User: Which surface does this nanobody cover on its target, a lipocalin-like protein from Nocardiaceae?

Target: MSEPSSIIGTWFHSYEEDTDTARVYRPRGFPFPRSRGRPGFEFRQDGTYVEYDGGPDDRGRARVGQWQDLGDGRVRTVLPEADPTPHVRTVLSVDDEVLTLDGP

Starting nanobody: QVQLVESGGGLVQAGGSLRLSCAASGFTSRISMMAWYRQAPGKQRELVAAIYSSGTTDYADFVKGRFTISRGNAKNTVYLQMNSLSVEDTAVYYCATPRRISRGEYGFYWGQGTQVTVSS

Co-folded model of the target and the binder:
């Protein structure tokens, strides 16, 4: 059993790679051909969660909240100032190059 | 080791067509996407087209439907079919794919480039 990679870090939506059941994310620095306006999020070790809306001025478009590892590959996020409703997502897979979450 | 090899460049008259090929070898993991960039003298290298592992494609606005990127039957080979070429398409065309340097840091693997020259 290999140790799973951590979701800690910054991830941007690679919607070109999405499937019917999964959303694909690539780490900060990934050279998307169309990088502007790309949404993403960040999981920090201290429990901070940041959501980026992908605008050209991403400093004014970051929303900050919290995240928690629920176990069983599930994570909970909340953005209390934007939408206080918590959301739960399942981490389908993660390594140093790609994060895959369940999708609608 | 990792290698990208372009071919198919040359001299063509305006309105003509060329088909570029890029063969990738030496990769040990799945290639997330392959792209064509071009660079004319004195200009910055710019995206032309990209194809993702999913088959989804992207094109620069200047392509305007004239070029088609596609994946070949051969493993890790892509093509760029260029139709209705004009003098403004004259450039060195490069094949590229993401190169992970470290966590959070990427560059590209680049091919040697293939010259496309369009004469009027």
């Amino acid at each position: 059993m290999s140790e799973p990679s951590s979701i800690i870090g910054t991830w941007f939506h690679s919607y070109e790679e999405d499937t019917d059941t999964a959303r694909v994310y690539r780490p900060r620095g990934f050279p998307f051909p169309r990088s502007r306006g790309r949404p993403g999020f960040e999981f920090r070790q201290d429990g901070t969660y940041v959501e980026y809306d992908g605008g050209p001025d991403d400093r004014g478009r970051a929303r900050v909240g919290q995240w928690q590892d629920l176990g069983d590959g599930r994570v909970r996020t909340v953005l209390p100032e934007a939408d206080p409703t918590p959301h739960v997502r399942t981490v389908l897979s993660v390594d140093d190059e790609v994060l895959t979450l369940d999708g609608p | 080791q990792v290698q990208l090899v372009e071919s198919g460049g040359g001299l063509v008259q305006a309105g003509g067509s060329l088909r570029l090929s890029c063969a990738a070898s030496g990769f040990t993991s799945r290639i997330s996407m392959m792209a064509w960039y071009r660079q004319a003298p004195g200009k910055q290298r710019e995206l032309v087209a990209a194809i993702y592992s999913s088959g989804t494609t992207d094109y620069a606005d200047f392509v305007k439907g004239r070029f088609t990127i596609s994946r070949g039957n051969a493993k890790n080979t892509v093509y760029l079919q260029m139709n209705s070429l004009s003098v403004e398409d004259t450039a060195v065309y490069y094949c590229a794919t993401p190169r992970r340097i470290s966590r959070g840091e990427y560059g590209f693997y680049w091919g040697q480039g293939t010259q496309v020259t369009v004469s009027s």

Reply: It covers a loop running from Arg28 to Arg34, the strand just before it, the helical residues Glu16 and Glu17, and an acidic loop bearing Asp96 and Glu97. The site thus mixes charged side chains with the nonpolar rings of Phe30, Pro31 and Pro33. Numbering is sequential along each chain and follows no antibody scheme. Every structure and effect on binding here is computed, not measured.

User: Is proline in place of Ser32, in CDR1, tolerated without loss of affinity?

Reply: Yes, and predicted affinity even improves. Serine rests against the target's Phe30, and proline keeps that contact while also reaching Arg26. Its ring probably supplies more packing surface and may steady the loop. This variant becomes the incumbent, the design on which further changes are made.

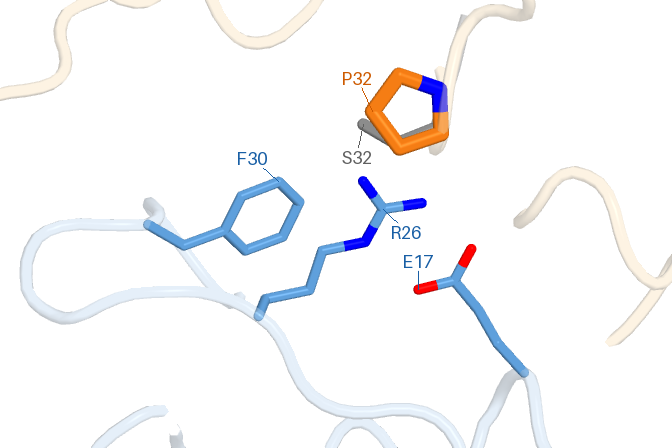
Proline (new, orange) in place of Ser32 (old, gray), with target residues Glu17, Arg26 and Phe30 in blue. Dashes in these pictures mark polar contacts in a single prediction; the text counts only contacts that most of the models share.

User: What does serine in place of Phe108, in CDR3, do to binding?

Reply: Decline, and the predicted drop is large. Phenylalanine lies against the target's Pro31, a nonpolar contact that small, polar serine is unlikely to reproduce. The variant cannot be placed reliably on the target, and Phe108 stays.

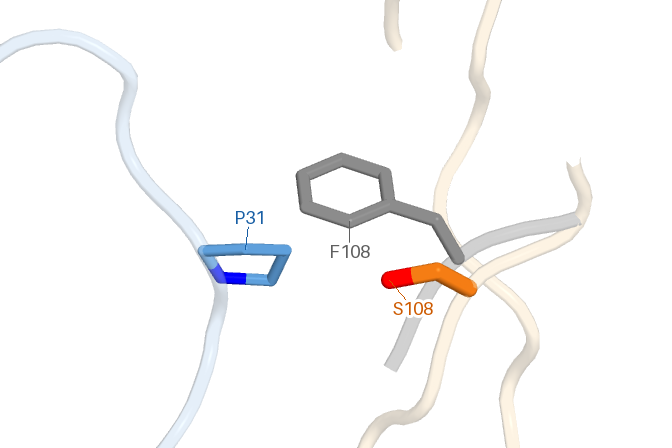
Serine in place of Phe108, overlaid on the earlier design's pose beside the target's Pro31.

User: With lysine in place of Tyr52 in CDR2 and asparagine in place of Gly104 in CDR3, would the nanobody lose grip?

Reply: Yes, its predicted grip loosens greatly. Tyr52 packs against the target's Glu16, Glu17 and Pro33, while Gly104 only grazes Arg28 and Gly29. Losing the aromatic ring is a plausible cause, but the variant has no dependable model and this round cannot separate the changes. Neither is kept.

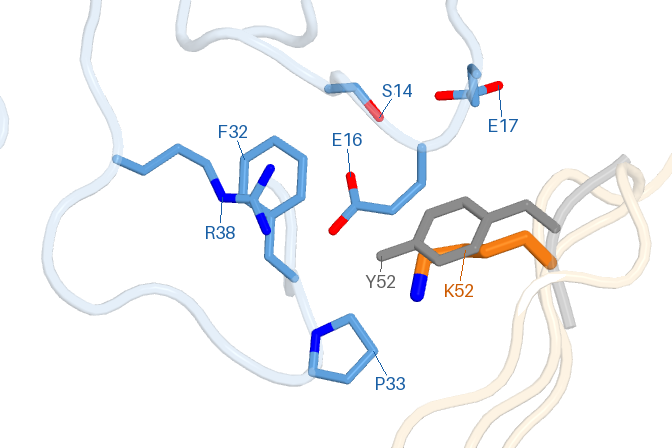
Lysine in place of Tyr52, with target residues including Glu16, Glu17 and Pro33.

User: Does affinity survive asparagine in place of Arg100, in CDR3?

Reply: No, predicted affinity falls steeply. Arginine lies along the target's Asp96 and Glu97. Asparagine is shorter and neutral, so it presumably suits this acidic patch less well, though its own position is uncertain. The incumbent stands.

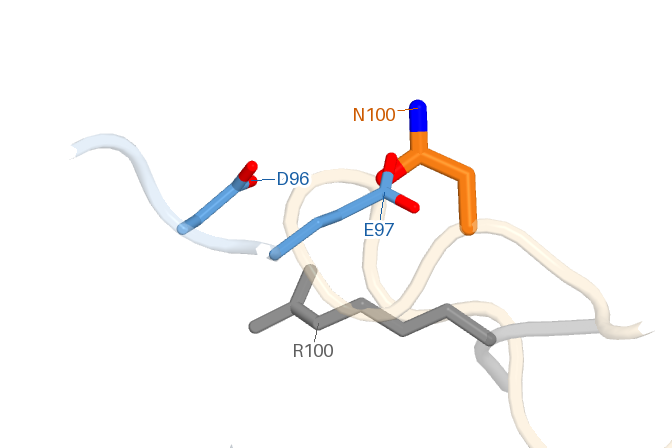
Asparagine in place of Arg100, superimposed on the earlier pose near the target's Asp96 and Glu97.

User: What is the verdict on leucine in place of Thr56, in CDR2?

Reply: Decline, in predicted binding. Threonine touches the target's Glu16 and hydrogen-bonds to its backbone. Leucine still touches but has no hydroxyl for that bond, and the binder's Tyr52 also loses contact with the target's Glu17. These losses probably explain the result, and Thr56 stays.

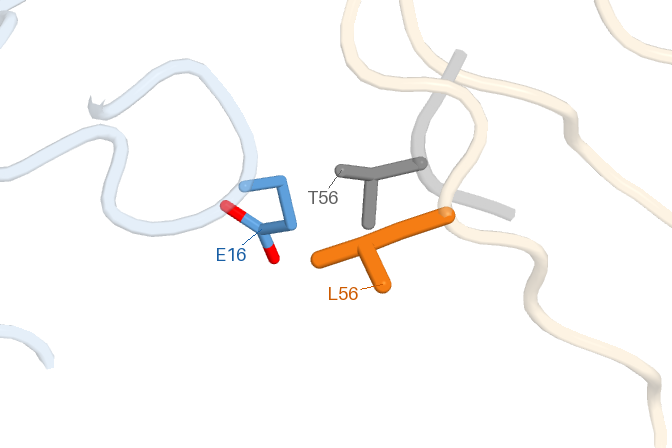
Leucine in place of Thr56, beside the target's Glu16.

User: Would methionine in place of Tyr52 loosen the grip?

Reply: Yes, the computed grip is far weaker, and no binding arrangement emerges clearly. Methionine is hydrophobic, but its flexible chain seems a poor substitute for a flat ring against the target's Glu16, Glu17 and Pro33. The change is dropped.

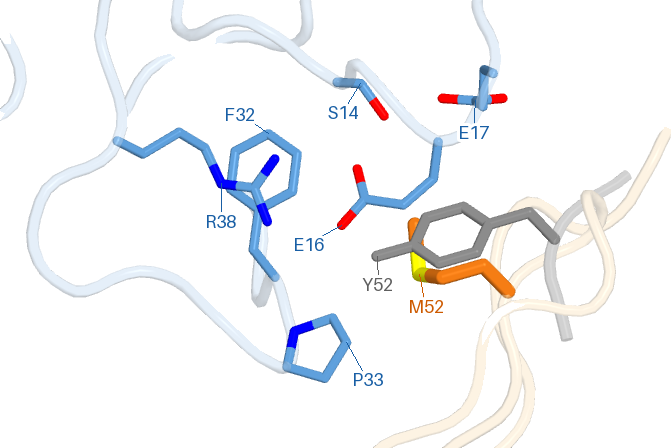
Methionine in place of Tyr52, with target residues including Glu16, Glu17 and Pro33.

User: Are tyrosine in place of Gly104 and lysine in place of Tyr106 tolerated together in CDR3?

Reply: No, a large loss of affinity is predicted. Tyr106 spreads over the target's Pro27, Gly29, Phe30 and Pro31, which lysine may cover poorly. A bulky residue at 104 could also crowd that target loop. With no trustworthy structure, the blame cannot be divided, and both changes are set aside.

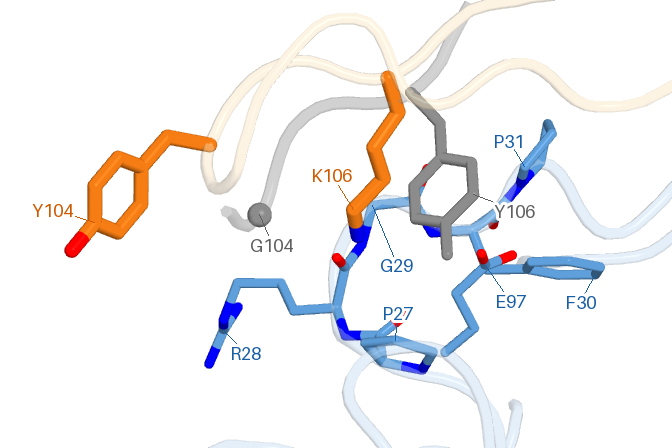
Lysine in place of Tyr106 and tyrosine in place of Gly104, overlaid on the earlier pose by target residues Pro27 to Pro31 and Glu97.

User: Sum up arginine in place of Pro98, in CDR3.

Reply: Decline, a severe one in predicted binding. Proline nestles against the target's Phe30 and Pro31. A long, charged side chain is probably ill suited to those nonpolar rings, although the variant's contacts are unresolved. Pro98 remains.

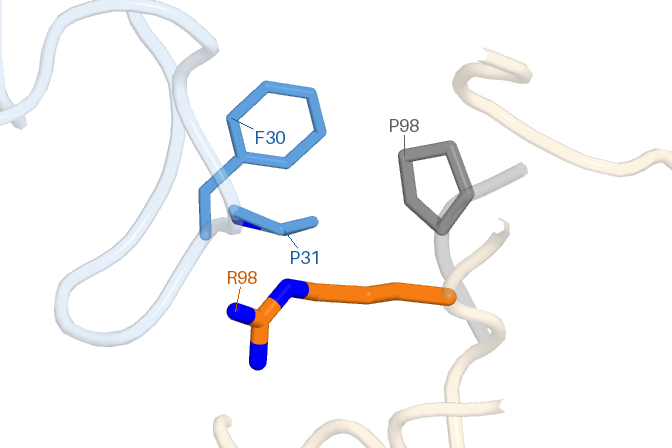
Arginine in place of Pro98, beside the target's Phe30 and Pro31.

User: Would phenylalanine in place of Pro98, together with tryptophan in place of Phe108, cost any grip?

Reply: Yes, the modelled grip weakens sharply. Both original residues meet the target's Pro31, and Pro98 also meets Phe30. Enlarging both may overfill the space or reshape CDR3, but no reliable placement shows whether either happens. The incumbent is unchanged.

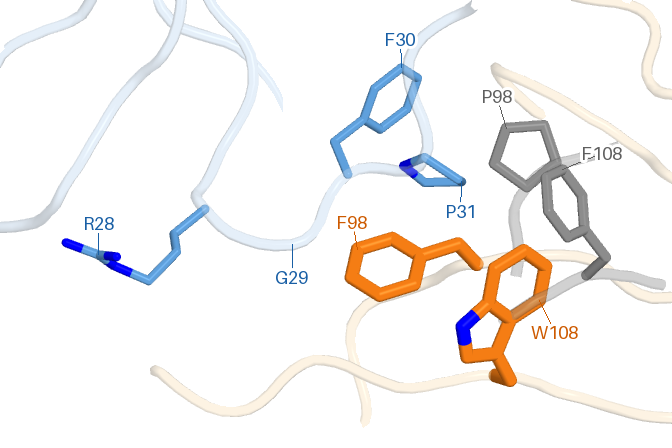
Phenylalanine in place of Pro98 and tryptophan in place of Phe108, with target residues Arg28 to Pro31.

User: Can the nanobody take leucine in place of Tyr106 without losing affinity?

Reply: No, predicted affinity drops a long way, and the bound arrangement becomes uncertain. Tyrosine spans the target's Pro27, Gly29, Phe30 and Pro31. As leucine is hydrophobic too, the breadth of the ring may be what matters. Tyr106 is retained.

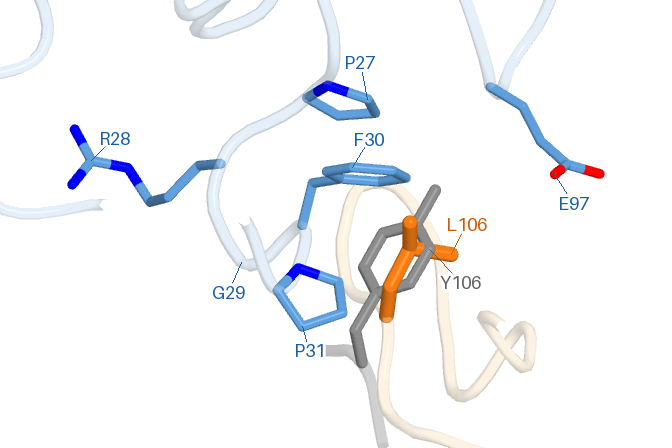
Leucine in place of Tyr106, set onto the earlier pose with target residues Pro27 to Pro31 and Glu97.

User: What follows from aspartate in place of Pro32 plus asparagine in place of Arg100?

Reply: Decline, according to the prediction. Pro32 contacts the target's Arg26 and Phe30, and Arg100 contacts its Asp96 and Glu97. The drop is milder than with the asparagine alone, but neither variant is placed reliably, so contacts cannot explain the difference. Neither change carries forward.

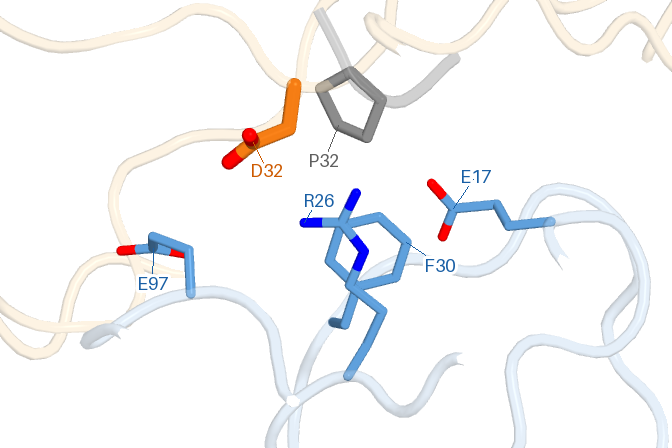
Aspartate in place of Pro32, with the target's Glu17, Arg26, Phe30 and Glu97.

User: If CDR2 had threonine in place of Ser54, would the grip slip?

Reply: No, it is predicted to tighten. Threonine preserves serine's hydrogen bond to the backbone of the target's Glu16 and adds packing against Glu17, plausibly through its extra methyl group. That apparently outweighs two losses elsewhere in the binder: Tyr52's contact with Glu17 and Thr56's hydrogen bond to Glu16. Thr54 joins Pro32 in the incumbent.

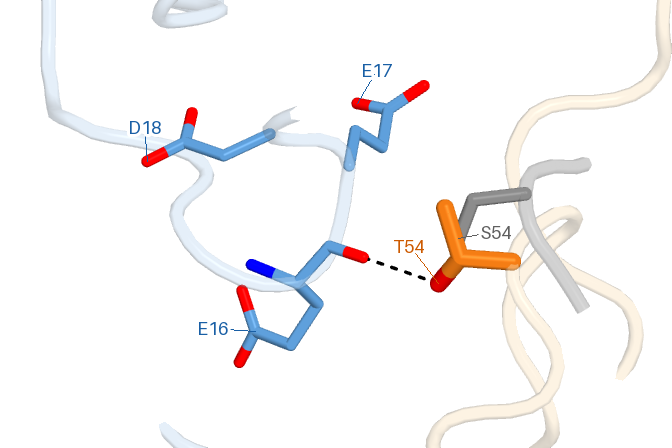
Threonine in place of Ser54, near the target's Glu16, Glu17 and Asp18.

User: Is arginine in place of Ser53, next door in CDR2, tolerated?

Reply: Yes, and computed affinity rises. Serine scarcely reaches the target's Glu17, whereas arginine lies against it and forms a salt bridge. The binder's Thr56 also regains its hydrogen bond to the Glu16 backbone. These gains seem to outweigh bringing a positive charge near the target's Arg26, and Arg53 is kept.

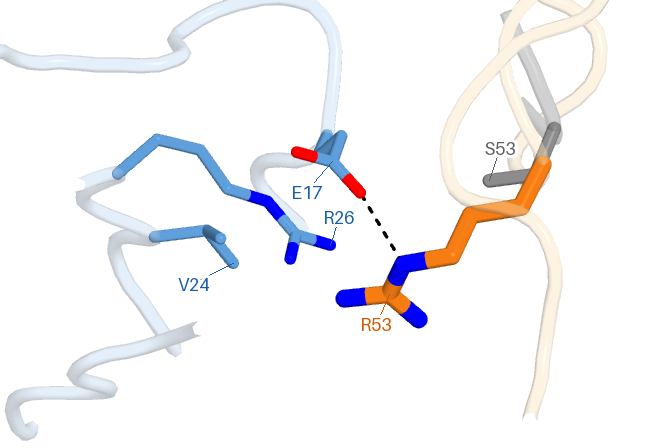
Arginine in place of Ser53, with the target's Glu17, Val24 and Arg26.

User: Give a verdict on the effect of proline in place of Arg103, in CDR3.

Reply: None, as predicted binding is about the same. In the incumbent, arginine only brushes the target's Ile8, and proline makes no lasting contact, so there seems little to lose. The incumbent keeps Arg103.

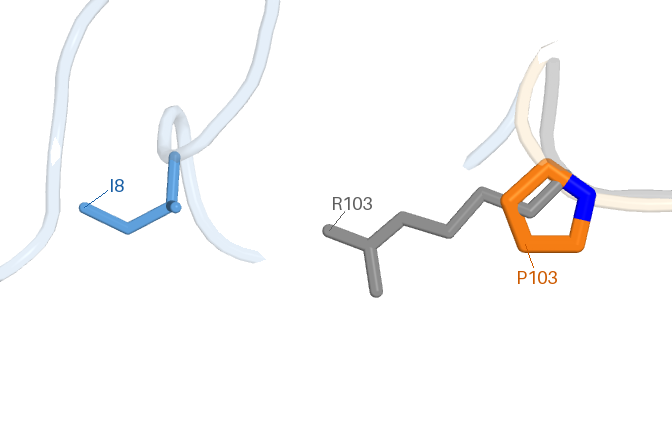
Proline in place of Arg103, with the target's Ile8.

User: Would phenylalanine in place of Tyr52 and serine in place of Asp58, both in CDR2, weaken the hold?

Reply: No, the predicted hold strengthens. Phenylalanine keeps tyrosine's contacts with the target's Glu16, Glu17 and Pro33, suggesting that the ring matters more than the hydroxyl. Serine gives up aspartate's packing and salt bridge with the target's Arg34 and settles against Pro33. The contacts do not make the gain obvious, and neither change can be credited alone. Both enter the incumbent.

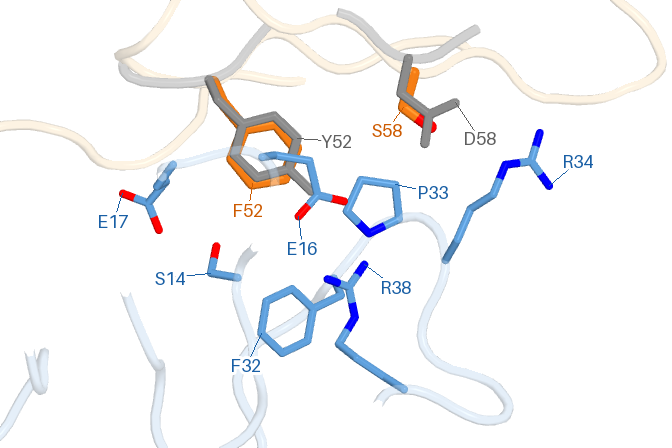
Phenylalanine in place of Tyr52 and serine in place of Asp58, with target residues including Glu16, Glu17, Pro33 and Arg34.

User: Is affinity preserved with lysine in place of Phe108?

Reply: No, predicted affinity falls. Lysine only skims the target's Pro31, where phenylalanine packs, and the binder's Arg53 loses its packing against the target's Glu17. Together with the serine round at this position, that suggests Pro31 is best met by a nonpolar face. Phe108 stays.

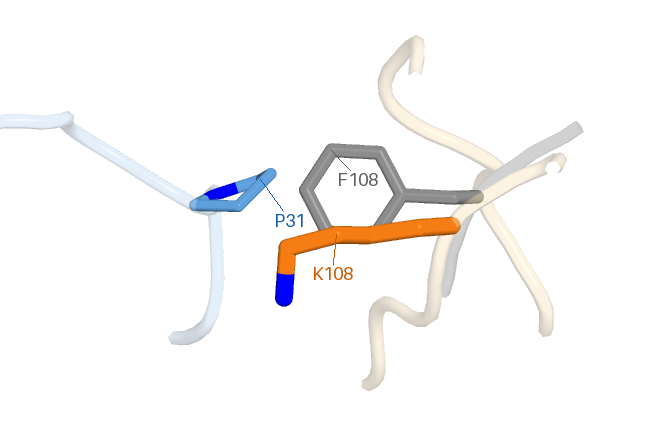
Lysine in place of Phe108, beside the target's Pro31.

User: What is the consequence of lysine in place of Arg100?

Reply: None, with predicted binding roughly level. Arginine packs against the target's Asp96 and Glu97, while lysine forms a salt bridge with Asp96 and a hydrogen bond to its backbone. Given how asparagine fares, length and positive charge appear to be the useful shared features. Arg100 remains.

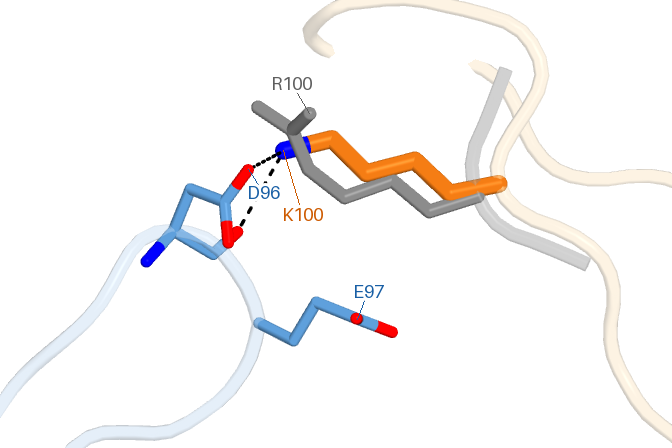
Lysine in place of Arg100, with the target's Asp96 and Glu97.

User: Which design comes out best overall?

Reply: The incumbent carrying Pro32, Phe52, Arg53, Thr54 and Ser58. It is predicted to bind far better than the starting nanobody, and its interface is modelled with confidence.

Its sequence is: QVQLVESGGGLVQAGGSLRLSCAASGFTSRIPMMAWYRQAPGKQRELVAAIFRTGTTSYADFVKGRFTISRGNAKNTVYLQMNSLSVEDTAVYYCATPRRISRGEYGFYWGQGTQVTVSS

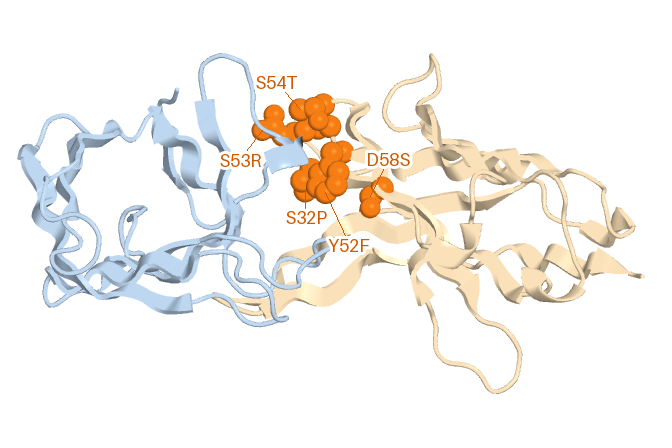
The whole final complex, with the target pale blue, the binder pale orange and side chains that differ from the start as orange spheres.

User: What does this target want from a binder?

Reply: The predictions favor rings against the target's loop around Phe30 and Pro31: prolines at binder positions 32 and 98, tyrosine at 106 and phenylalanine at 108. They also favor an aromatic residue at 52, spanning the target's Glu16, Glu17 and Pro33.

Along that acidic helix, they favor small hydroxyl-bearing residues at 54 and 56 to bond with the Glu16 backbone, threonine doing best of those tried, and arginine at 53 to pair with Glu17. The target's Asp96 and Glu97 call for a long, positive side chain at 100, either arginine or lysine. Binder position 103 looks more permissive, and serine at 58 is supported only alongside Phe52.

The changes to avoid, by these predictions, are replacing the aromatics at 52, 106 or 108 with nonaromatic residues, putting arginine at 98, enlarging 98 and 108 together, trading the hydroxyl at 56 for a purely hydrophobic side chain, and making 100 short and neutral.